# Substitutions in a nanobody directed at a TfoX N-terminal domain protein

The target was a TfoX N-terminal domain-containing protein from Pseudomonadota.

Target sequence: MAHADEEALKRLLPLLRQLRDIKGLREMKPGIFYLKGSAFIHFHDENGALIADLKKAGGSGFDRYPVDQPPGQRKLVDDAKRRVAKLDED

Starting nanobody, numbered sequentially along the chain: QVQLVESGGGLVQPGGSLRLSCAASGFTISKRFMTWVRQAPGKGPEWIATIYTNGYTNYADSTKGRFTISRDNAKNTLYLQMTSLKPEDTALYYCARLLSSSIDDDYYAYRGPGTQVTVSS

All structures, and the effect of each substitution on binding, were computed rather than measured.

## 1. F33Y

Phe33, in CDR1 of the nanobody, lay against the target's helical residues Glu6, Leu9 and Lys10, with a backbone hydrogen bond to Glu6. When it was replaced by tyrosine, computed binding went down, and the starting design remained the incumbent. The variant could not be placed reliably on the target, so any cost of bringing a hydroxyl into this site was conjectural.

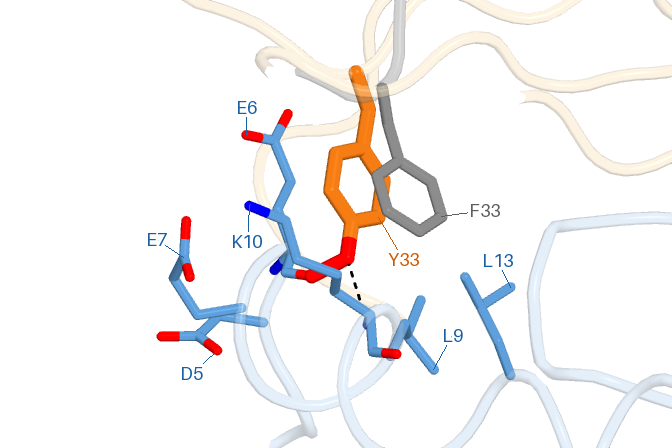
F33Y beside target Glu6, Leu9 and Lys10, with the old side chain in gray, the new one in orange and target residues in blue. Only one of the repeated predictions is pictured each time, with dashes for its possible hydrogen bonds; the description keeps to bonds found in a majority of the models.

## 2. S100T

S100T added a methyl group to Ser100 of CDR3, which rested against Asp5 in a target loop. The substitution was predicted to destabilize the complex and was not kept. No dependable binding geometry emerged, although a branched side chain may have been harder to accommodate than serine.

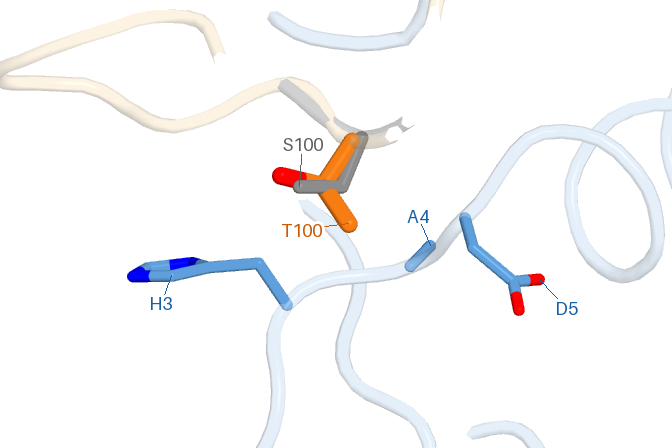
S100T with target His3, Ala4 and Asp5.

## 3. D106I

Asp106 of CDR3, which lay along target Lys29 and formed a salt bridge with it, was changed to isoleucine. Computed binding went up, and this variant became the incumbent.

Ile106 still touched Lys29, while nanobody Trp47 gained contact with the same lysine and nanobody Phe33 reached target Leu13. Lysine carries its charge at the end of a hydrocarbon chain, and covering that chain may have been worth more than a salt bridge, whose partners must give up some of their hydration.

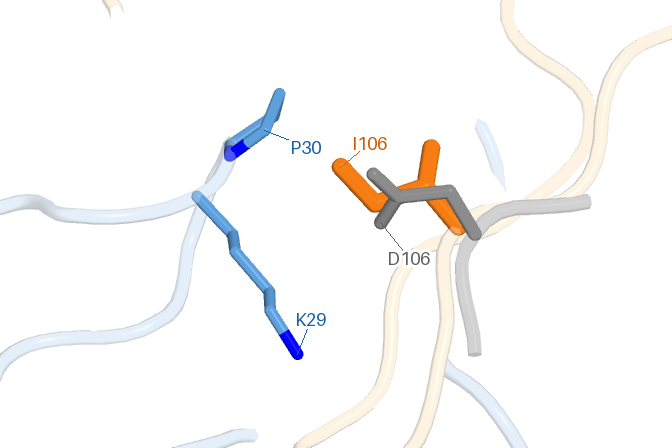
D106I with target Lys29 and Pro30.

## 4. L98R

Arginine was substituted for Leu98, a CDR3 residue in contact with target Pro30. Computed binding fell sharply, and leucine was retained. The variant's position on the target was too uncertain to assign contacts. A long, charged side chain plausibly made a poor partner for the nonpolar proline ring.

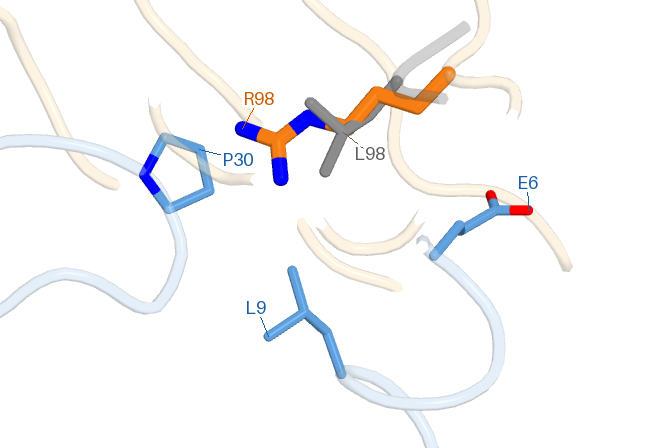
L98R superimposed on the earlier design's pose, with target Glu6, Leu9 and Pro30.

## 5. F33W

In the incumbent, Phe33 touched target Glu6, Leu9, Lys10 and Leu13. Exchanging it for tryptophan was predicted to destabilize the complex severely, so the incumbent stood. No trustworthy arrangement was obtained, but the larger indole ring may have exceeded the room available against the target helix.

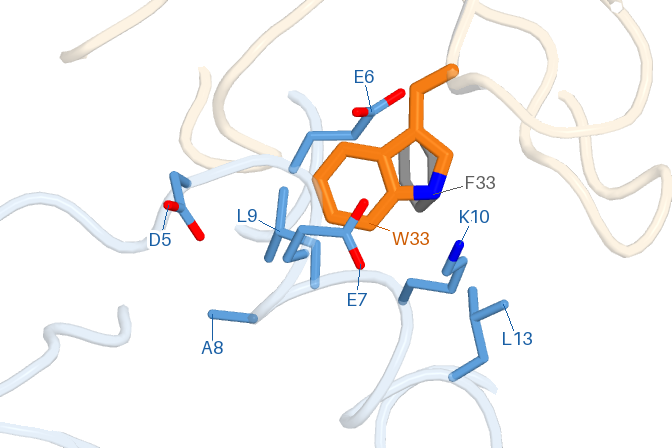
F33W superimposed on the earlier design's pose, with target Glu6, Leu9, Lys10 and Leu13.

## 6. S101V

Ser101 of CDR3 sat against target Pro30 and hydrogen-bonded to its backbone. With valine in its place, computed binding rose greatly, and the incumbent became S101V+D106I.

Val101 met the side chain of target Ile32 and formed a backbone-to-backbone hydrogen bond with target Ala4. Elsewhere, nanobody Asn58 and Asp61 lost their packing against target Glu27 and Met28, respectively. The gain probably came from pairing aliphatic side chains while seating the CDR3 main chain against the target's N-terminal loop.

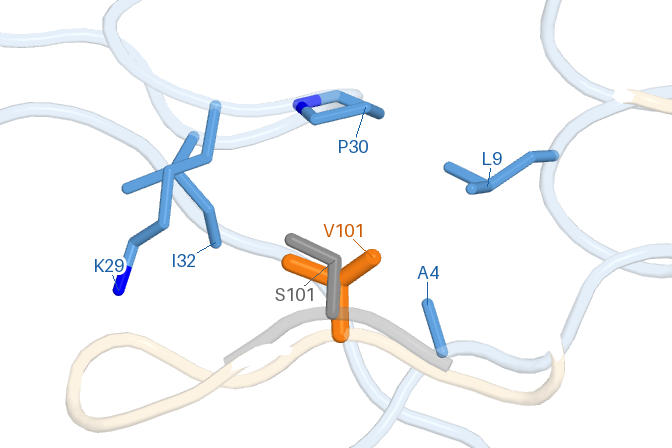
S101V with target Ala4, Pro30 and Ile32.

## 7. F33W

Tryptophan was introduced at position 33 of the new incumbent, where phenylalanine still contacted target Glu6, Leu9, Lys10 and Leu13. Computed binding again dropped steeply, and the variant was discarded. Its placement was once more unresolved, suggesting that the altered CDR3 had done nothing to accommodate a larger ring in CDR1.

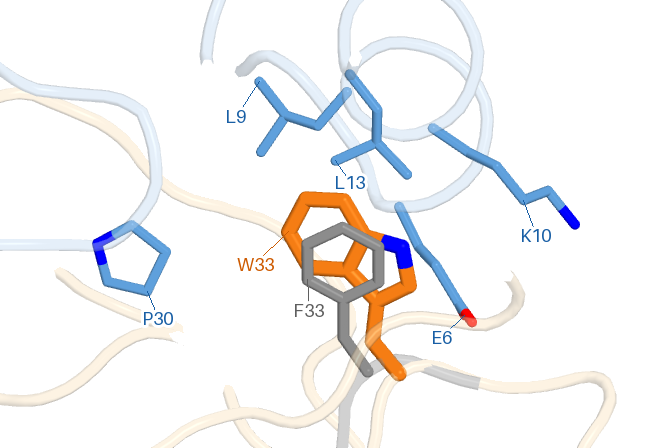
F33W with target Glu6, Leu9, Lys10, Leu13 and Pro30.

## 8. R32H

Arg32 of CDR1 touched target Glu6 and formed a salt bridge with it, but also lay near the like charge of target Lys10. Histidine at this position left computed binding about level and was not adopted. His32 stayed against Glu6 and hydrogen-bonded to it. A largely neutral side chain may have given up attraction and repulsion in similar measure.

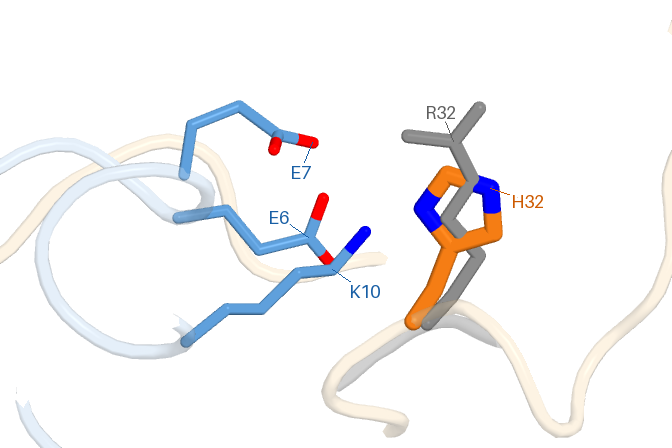
R32H with target Glu6, Glu7 and Lys10.

## 9. Y52F

Y52F removed the hydroxyl from Tyr52 of CDR2, which contacted target Leu13, Glu27 and Pro30 and hydrogen-bonded to Glu27. A large destabilization of the complex was predicted, and tyrosine stayed.

Phe52 still met Leu13 and Pro30 and now touched target Arg20, but no longer engaged Glu27. Nanobody Asn58 regained packing with that glutamate, whereas nanobody Thr53 lost contact with target Lys10 and nanobody Thr57 lost its backbone hydrogen bond to Arg20. Because the ring was preserved, the bond from the hydroxyl to Glu27 was probably an important anchor for CDR2.

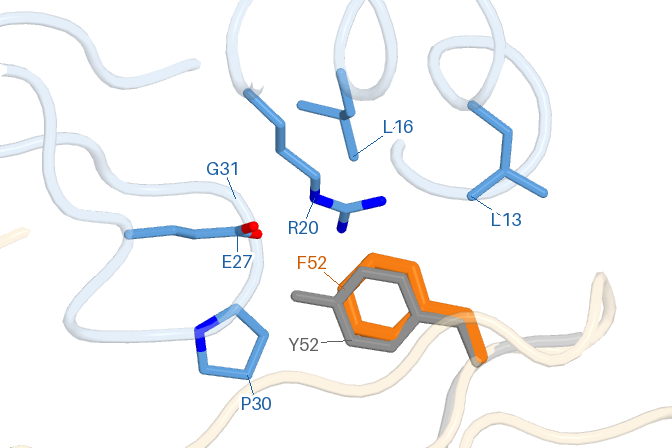
Y52F with target Leu13, Arg20, Glu27 and Pro30.

## 10. N54D

Asn54, a CDR2 residue resting on target Leu13, was replaced by aspartate. The substitution was predicted to stabilize the complex, making N54D+S101V+D106I the incumbent.

Asp54 kept the Leu13 contact and also lay against target Arg17, forming a salt bridge. Packing was lost between nanobody Tyr52, Thr53 and Tyr56 and target Glu27, Lys10 and Arg17, respectively. Aspartate is nearly the same shape as asparagine, so charge complementarity was the likeliest source of the gain.

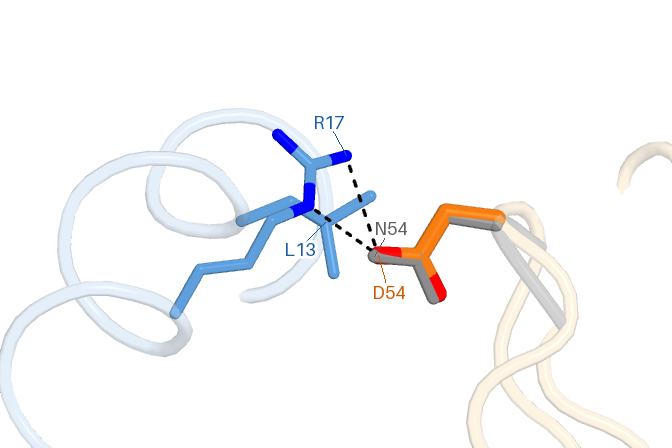
N54D with target Leu13 and Arg17.

## 11. R32H

With Asp54 in place, histidine was again substituted for nanobody Arg32, the salt-bridge partner of target Glu6. Computed binding was essentially unchanged, and arginine was kept.

His32 touched and hydrogen-bonded to Glu6. Nanobody Lys31 and Thr53 gained contacts with target Lys10, as did nanobody Tyr52 with target Glu27, while Asp54 lost its packing against target Arg17. A neutral polar partner apparently served Glu6 about as well as a charged one.

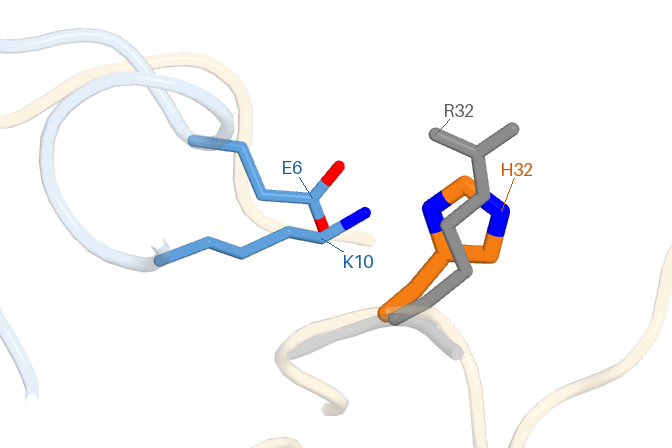
R32H with target Glu6 and Lys10.

## 12. I103V

Ile103 of CDR3 contacted target Ala39 and His42, and its backbone hydrogen-bonded to target Lys29. Shortening it to valine made no appreciable difference to computed binding, and the incumbent was retained. Val103 preserved all these interactions, which suggested that isoleucine's extra carbon contributed little.

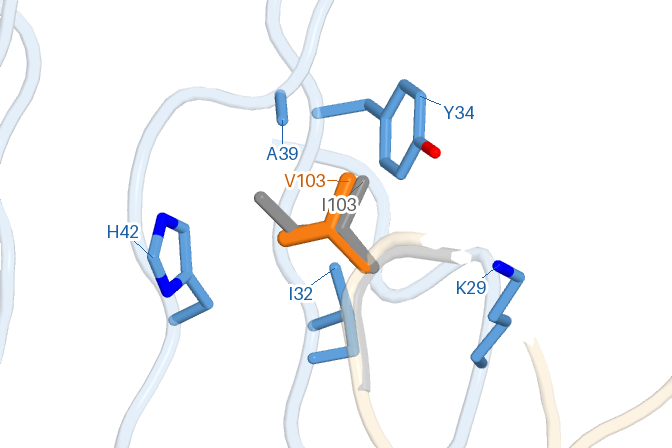
I103V with target Lys29, Ala39 and His42.

## 13. L99Y

Tyrosine replaced Leu99 of CDR3, whose main chain hydrogen-bonded to that of target Glu6. The predicted stability of the complex held steady, and the substitution was not carried forward. Tyr99 made the same bond, and nanobody Tyr52 regained packing with target Glu27. The side chain probably mattered little because this position bound through its backbone.

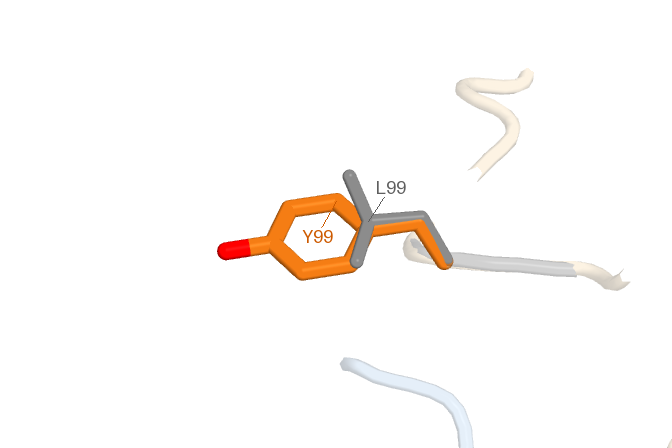
L99Y, with no target residue near enough to be drawn.

## 14. Y107N

Tyr107 of CDR3, which leaned on His3 near the target's N-terminus, was changed to asparagine. Computed binding stayed about the same, leaving the incumbent in place.

Asn107 hydrogen-bonded to His3, which also gained a contact with nanobody Ser100 and a hydrogen bond with nanobody Ser102. In CDR2, Tyr52 recovered its packing against target Glu27. These interactions may have compensated for the missing aromatic ring.

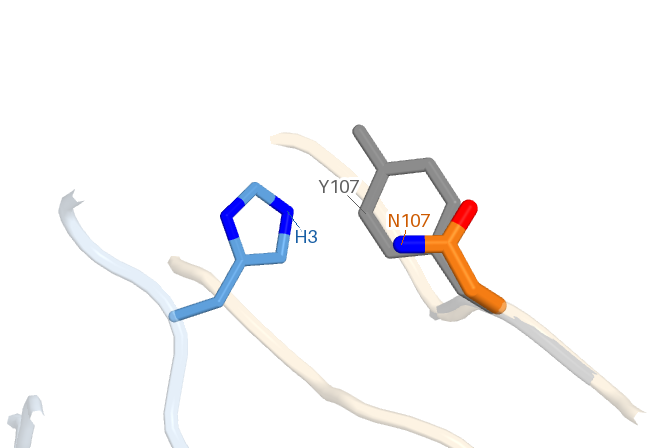
Y107N with target His3.

## 15. F33Y

Tyrosine was revisited at position 33, where the incumbent's phenylalanine touched target Glu6, Leu9 and Lys10 and made a backbone hydrogen bond to Glu6. Computed binding went down, and Phe33 was retained.

This time the contacts could be examined. Tyr33 kept those of phenylalanine and added a hydrogen bond to the Leu9 backbone. Nanobody Lys31, Tyr52 and Thr53 also gained contacts, although nanobody Asp54 lost packing with target Arg17. These changes did not readily explain the decline. Together with the tryptophan variants, the result suggested a site that disfavored added bulk or polarity on the ring.

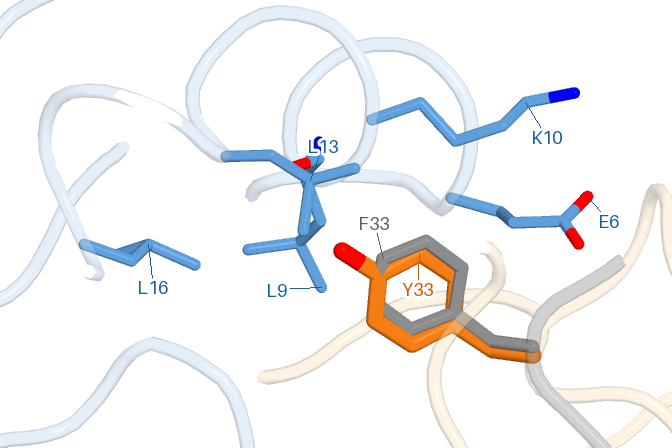
F33Y with target Glu6, Leu9, Lys10, Leu13 and Leu16.

## 16. I103H

I103H put an imidazole ring where nanobody Ile103 touched target Ala39 and His42 and bonded through its backbone to target Lys29. It was predicted neither to stabilize nor to destabilize the complex appreciably, and isoleucine stayed.

His103 kept only the His42 contact, and nanobody Ser100 and Val101 lost packing with target Asp5 and Ile32. New packing of nanobody Leu98 against target Glu6 and Leu9, and of nanobody Tyr52 against target Glu27, may have offset those losses.

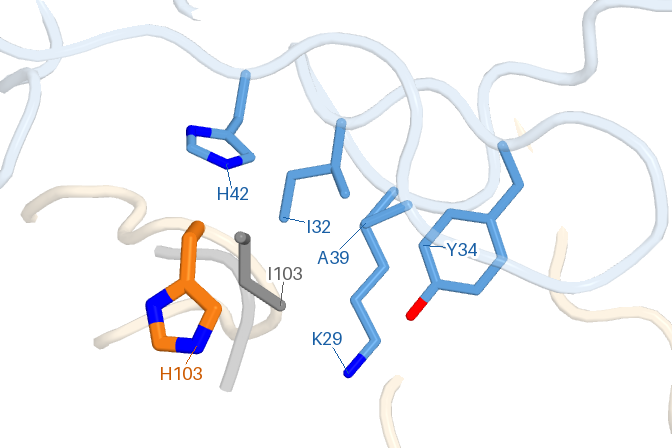
I103H with target Lys29, Ile32, Ala39 and His42.

## 17. L99K

Nanobody Leu99, linked to target Glu6 by a main-chain hydrogen bond, was exchanged for lysine. Computed binding scarcely moved, and the incumbent stood. Lys99 preserved the bond but formed no salt bridge with the glutamate, consistent with a side chain that lay away from the target.

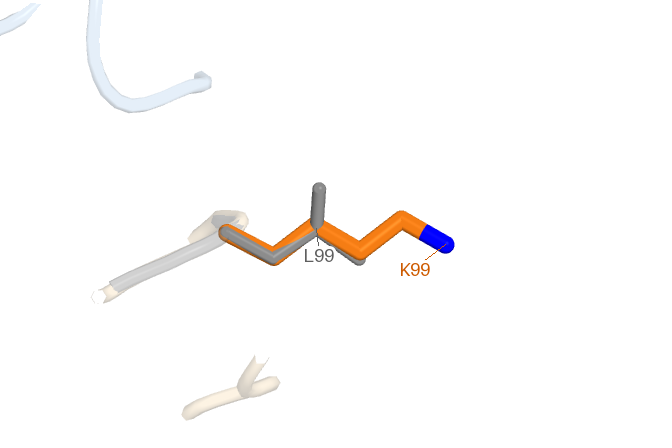
L99K, with no target residue close enough to appear.

## 18. I103A

Alanine truncated the side chain of nanobody Ile103, which contacted target Ala39 and His42 while its backbone bonded to target Lys29. Computed binding remained comparable, and the variant was not adopted.

Ala103 touched only His42. Nanobody Ser100 gained a hydrogen bond to target His3, and nanobody Ser102 reached target Met1. In CDR2, Tyr52 gained packing with target Glu27 and Asp54 lost it with target Arg17. Since valine, histidine and alanine were all tolerated, the side chain at position 103 seemed to carry little of the interface.

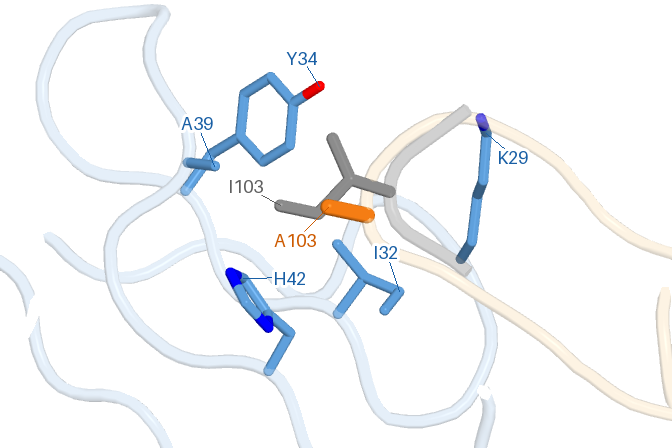
I103A with target Lys29, Ala39 and His42.

## The resulting design and the target's preferences

The best design was N54D+S101V+D106I. Its computed binding was far above that of the starting nanobody, and its interface was predicted with confidence.

Final sequence: QVQLVESGGGLVQPGGSLRLSCAASGFTISKRFMTWVRQAPGKGPEWIATIYTDGYTNYADSTKGRFTISRDNAKNTLYLQMTSLKPEDTALYYCARLLSVSIDDIYYAYRGPGTQVTVSS

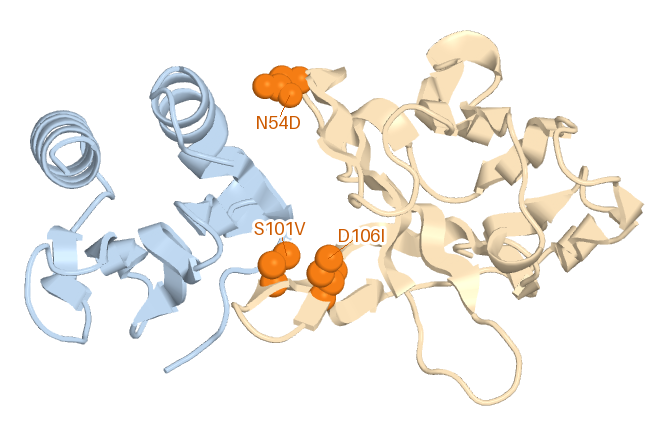
The whole final complex, with the target in pale blue, the nanobody in pale orange and the side chains of N54D+S101V+D106I as orange spheres.

In CDR3, the predictions favored branched aliphatic side chains: valine at position 101 against target Ile32, which gave the largest gain, and isoleucine at 106 along target Lys29. In CDR1 and CDR2, they favored phenylalanine at 33 against the helix bearing target Glu6, Leu9 and Lys10, tyrosine at 52 to hydrogen-bond with target Glu27, and aspartate at 54 opposite target Arg17. Nanobody positions 32, 99, 103 and 107 accepted the alternatives tested with little change in computed binding.

The substitutions most strongly disfavored were tryptophan at nanobody position 33, removal of the Tyr52 hydroxyl, and arginine in place of Leu98, followed by tyrosine at 33 and threonine at 100. Overall, the predictions favored a binder that kept Phe33 and Tyr52 intact, met target Arg17 with a negative charge, and offered nonpolar side chains to target Lys29 and Ile32.